Shaping a minibinder against a Streptomyces CARDB protein

The binder covers a largely hydrophobic patch on its target, a CARDB protein from Streptomyces. The patch is built from strands, neighboring loops and a short helix, with one tryptophan on a strand and another on the helix. All structures and binding effects described here are computed predictions, not measurements.

Target sequence: MLVVAEVRRAPTDERWCENVTVEFRNTGGTAVRSGTVVFGTHIIGALGIDWATIDSTHALPAPIAAGTARATTYLVCVDSWRVPLGMRVETQDVRARHPS

Starting design, an 81-residue minibinder: MEQMEEEEDEEPTIEAIIEMKEMMAEAARRLIRRLERSGSLSSETILEIEMEFYLHLLYNQALASARARGNKKDEKIELLN

Predicted structure:
């Protein structure tokens, strides 16, 4: 079973991008040989209102051996036009998908 | 040309703009209903928030259009000469 064990966000120079560090942990008995991670990036207004969520898909850092963990930092962006001046992004949702 | 600048296309499509506006309008409506039930913010304050968001979208559209016109303006100016 592959789980997302830890997620850490860091800002970038672009307000529409974040560096997202994810620890993937394989608690299963077989290697994870491929898969994807889906990020949900929220557009946060100046008053803290959550205006929209934009999903993006990235590759897992496969292979991930059974019983091991691997951390990877992703540059997660939305299109710049989606984030007007005064707004910001927060990548709040991280979900891994892999074939068993 | 195949190498016509695979510059990632940041210009929004009409469909993407409509989807974004629909998401933001739905968020504003949910906020308004929730705040009106709770009494936390006045309806005027909620409308100001929605107008601020709408104005931001209009500015993004205007900026995208200005970038496109800037490129075509150079061509059009030469044609009008």

At the start, the binder engages the target through its first helix and the preceding loop. Binder P12, A16, I17 and M20 gather around target W81, while M23, M24, A27 and L31 lie along the target's stretch from I49 to I54. Each step makes one substitution in the running best, initially the starting design, and only improvements are carried forward.

The first step models A16L, which appears to impair binding severely. In the first helix, binder A16 rests against target W81, and with leucine there is no reliable bound pose. Alanine offers only a methyl group, so the likely problem is too little room for a larger side chain.

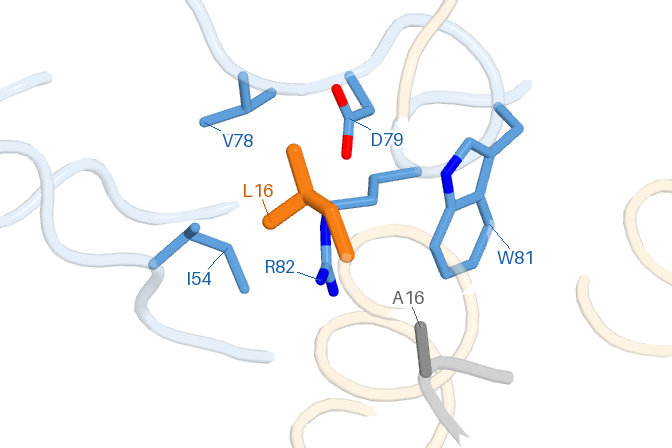
A16L overlaid on the earlier pose near target D79, W81 and R82, with the old side chain gray, the new one orange and target residues blue. Here and below, any dashes link polar atoms that lie close in one sampled model; only those that persist from model to model count as bonds in the text.

For binder I49V, predicted binding is about unchanged relative to the running best. This position lies in the second helix, and neither isoleucine nor valine makes a lasting target contact here, so trimming a methyl group presumably costs little.

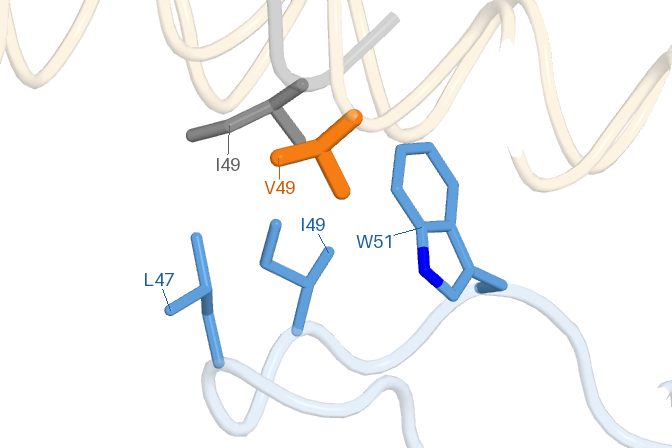
Binder I49V near target L47, I49 and W51.

The substitution M23L is classed as reducing predicted affinity. Binder M23, in the first helix, lies against target A52 and I54, whereas the leucine variant cannot be placed with confidence. Both side chains are hydrophobic, which points to leucine's shorter, branched shape as the difficulty.

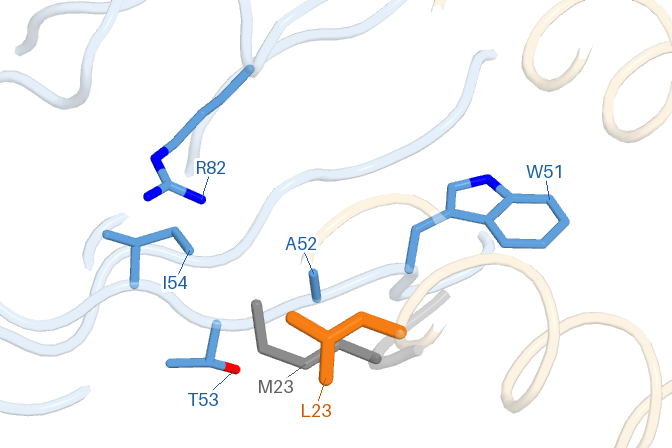
M23L beside target A52, T53 and I54.

Our model suggests that A16V greatly hinders recognition of the target. Alanine's contact with target W81 again gives way to an uncertain pose. Valine is less suited to helices, but leucine suits them well and fares badly too, so crowding is the simpler shared explanation.

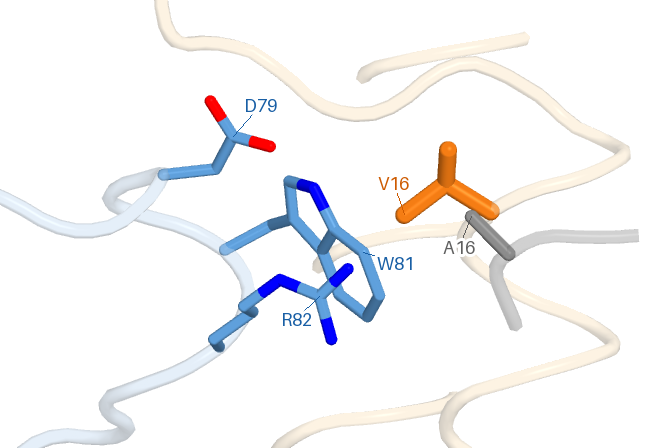
A16V overlaid on the earlier pose near target D79, W81 and R82.

Modeled next is M20G, and it appears to weaken binding sharply. Binder M20 reaches from the first helix to target A52, W81 and R82, bridging strand and helix. Glycine yields no dependable pose, probably because it removes that bridge, and it may also loosen the binder's helix.

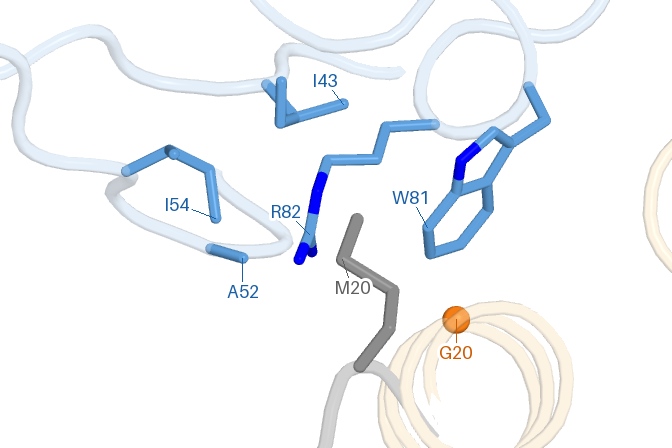
M20G among target I43, A52, W81 and R82.

With I17Y, predicted binding deteriorates relative to the running best. Binder I17 touches target W81 from the first helix, and tyrosine leaves the complex poorly defined. Aromatic rings can pair favorably with tryptophan, but this larger, more polar side chain may not fit at the angle available.

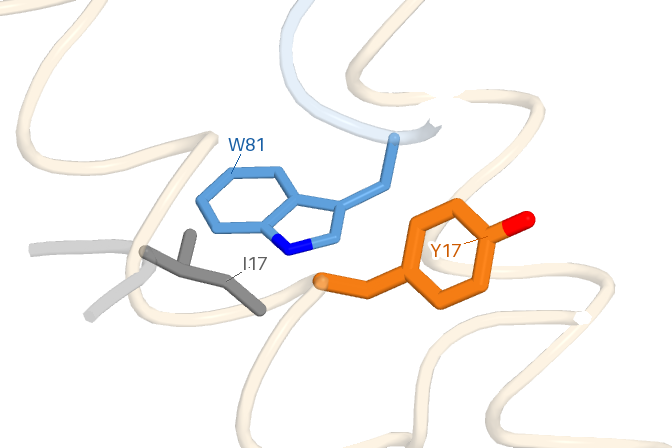
I17Y overlaid on the earlier pose beside target W81.

The prediction for F53Y is roughly affinity-neutral. The pose shifts, but neither ring at this second-helix position holds a steady contact with the target, so the added hydroxyl has no evident partner there.

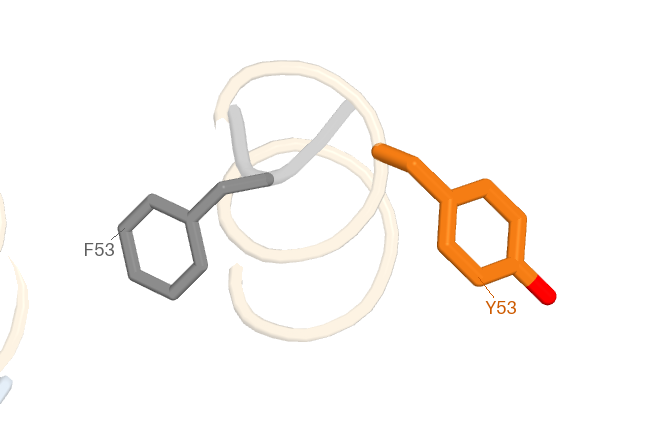
F53Y with the old binder overlaid on the new pose and no target residue close enough to draw.

The model suggests that M23Q has little effect on recognition. Glutamine keeps methionine's contact with target A52, loses the one with I54 and adds a hydrogen bond to the backbone of target T53. The polar gain may offset the lost packing. Taken with M23L, this implies that a flexible, slender side chain matters more here than hydrophobicity alone.

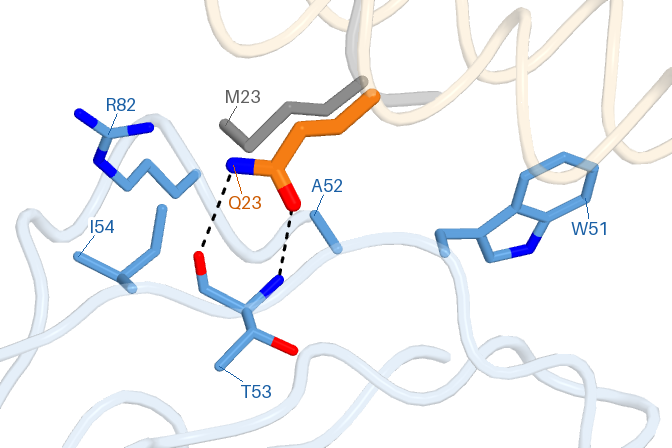
M23Q beside target A52, T53 and I54.

This step models L31P, which appears to damage binding badly. Binder L31 meets I49 in a target loop, and no trustworthy pose emerges with proline. Proline lacks the backbone hydrogen needed for helical hydrogen bonding, so it may distort the first helix as well as remove a hydrophobic contact.

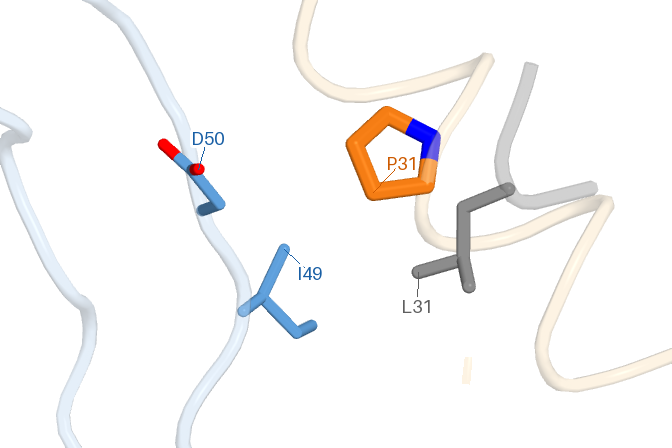
L31P near target I49 and D50.

For E10S, computed binding stays about level with the running best. In the binder's loop, glutamate's hydrogen bond to target S80 is replaced by one from serine to target D79. The pose shifts, and binder L55 comes against target P84. These exchanges seem to balance out.

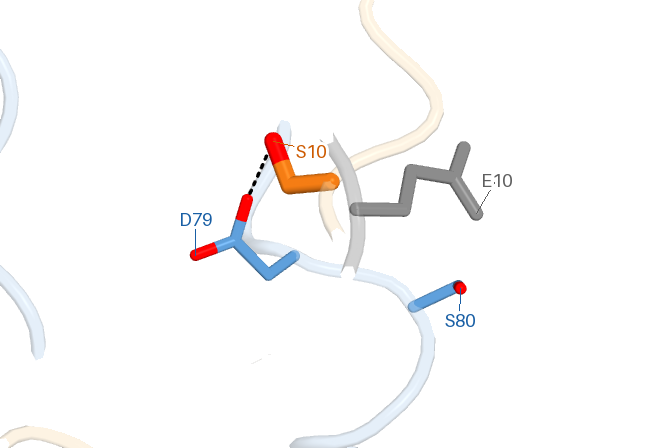
E10S near target D79 and S80.

The substitution F53M is classed as about neutral for predicted affinity. Like phenylalanine, methionine finds no consistent target partner. The pose moves and binder L55 again reaches target P84, a reminder that an added contact need not bring a net gain.

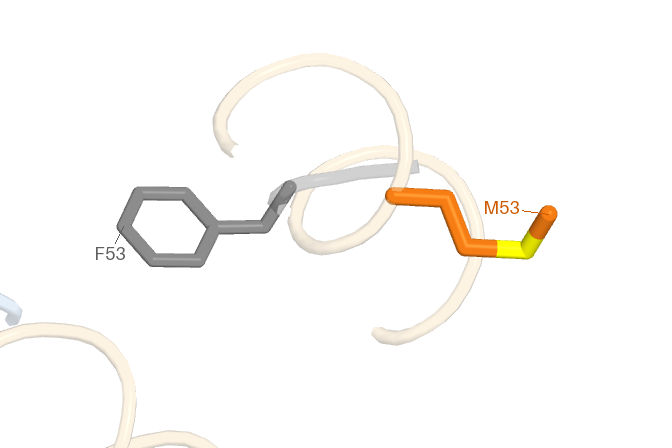
F53M with the old binder overlaid on the new pose and no target residue near enough to show.

Our model suggests that M24A strongly hinders recognition. Binder M24, in the first helix, leans on target W51, and the alanine variant has no convincing placement. A methyl group is probably too short to cover the tryptophan ring as methionine does.

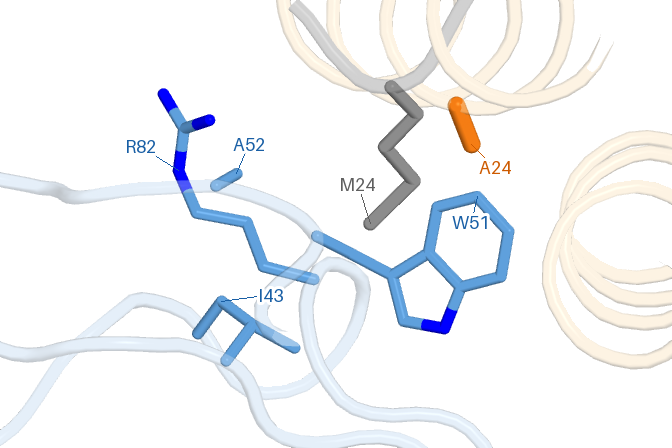
M24A overlaid on the earlier pose near target I43, W51 and A52.

When M20I is modeled, binding appears to suffer greatly. Methionine's contacts with target A52, W81 and R82 give way to an unresolved pose. Isoleucine is similarly sized and hydrophobic, yet it fares poorly as glycine does, suggesting that this site needs a long, unbranched chain.

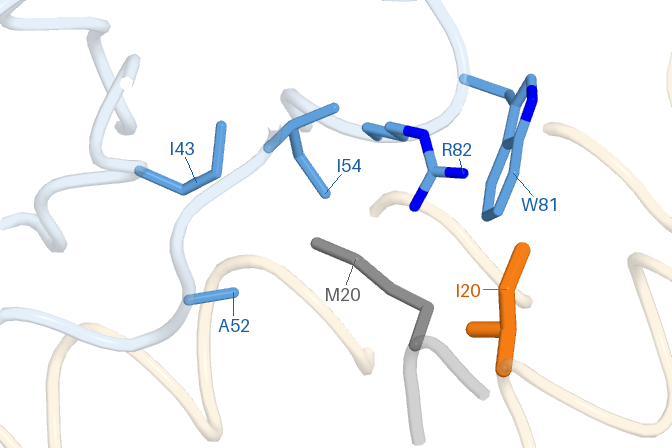
M20I overlaid on the earlier pose among target A52, W81 and R82.

With N60V, predicted binding improves greatly over the running best. Binder N60, in the second helix, has no stable target contact, whereas valine settles against target W81. The pose shifts, and binder E52 now touches target G45 and forms hydrogen bonds to target W51 and the backbone of A46. A nonpolar side chain plausibly suits the tryptophan better than an amide does, helping to draw the second helix onto the target. The N60V design becomes the running best.

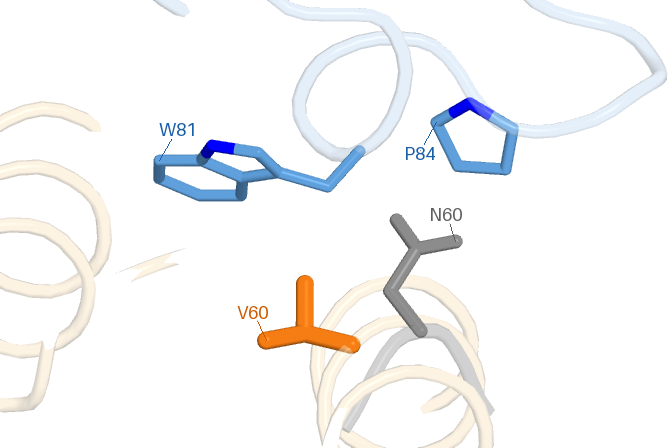
N60V beside target W81 and P84.

On that background, P12W is predicted to be strongly affinity-reducing. Binder P12 sits against target W81 from the loop, and tryptophan leaves no credible pose. Added bulk, the loss of proline's backbone restraint, or both could be responsible. Proline stays.

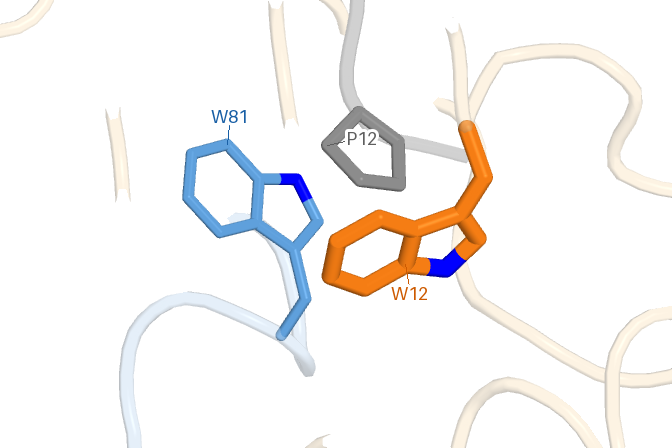
P12W beside target W81.

The model suggests that H56F enhances recognition. In the second helix, binder H56 contacts target R82, P84 and M87 and forms a hydrogen bond to the R82 backbone. Phenylalanine gives up R82 but keeps P84 and M87. Elsewhere, binder M20 gains contact with target I43, and binder Y59 forms a hydrogen bond to the backbone of target W81. A nonpolar ring probably suits proline and methionine better, and together with the new contacts this may outweigh the lost bond. H56F is kept.

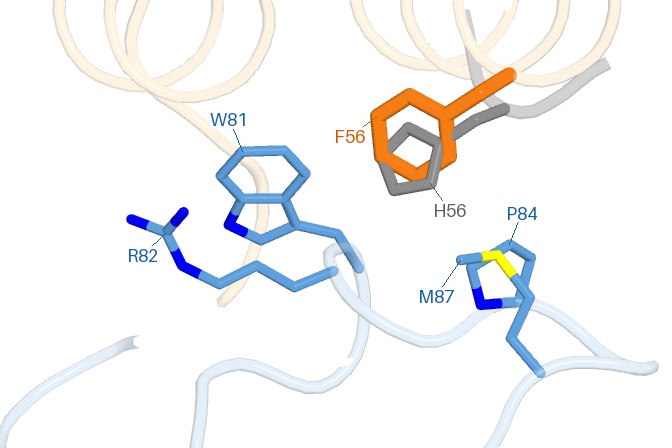
H56F among target W81, R82, P84 and M87.

The best design overall carries N60V and H56F. It is predicted to bind far better than the start, and its interface is modeled with confidence.

Final sequence: MEQMEEEEDEEPTIEAIIEMKEMMAEAARRLIRRLERSGSLSSETILEIEMEFYLFLLYVQALASARARGNKKDEKIELLN

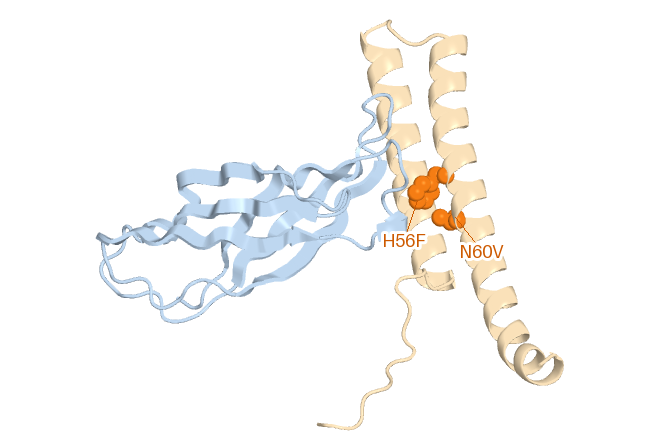
The final complex, with the target pale blue, the binder pale orange and the side chains changed by N60V and H56F as orange spheres.

The predictions favor a binder that covers both target tryptophans with closely fitting, mostly nonpolar side chains. Target W81 is surrounded by binder P12, A16, M20, Y59, V60 and L63. Among the residues tried, the preferences are proline at 12, a very small side chain at 16, flexible methionine at 20 and a compact hydrophobe at 60. Nearby, target P84 and M87 favor a nonpolar ring at binder position 56.

Target W51 is met by binder M24, A27, E52 and F53, with reach apparently important at 24. Binder E52 also forms hydrogen bonds to the target backbone at A46 and L47, while binder L31 and I49 cover target I49. Binder positions 10 and 23 accept the polar replacements tried, each of which makes a hydrogen bond. Binder positions 49 and 53 tolerate change before they join the interface, but that freedom may not carry over to the final pose.

The predictions argue against adding bulk at binder positions 12, 16 and 17, cutting back M20 or M24, putting branched hydrophobes at 20 or 23, and placing proline in the helix at 31. They favor preserving the fit of the first helix while giving the second a more hydrophobic face toward the target.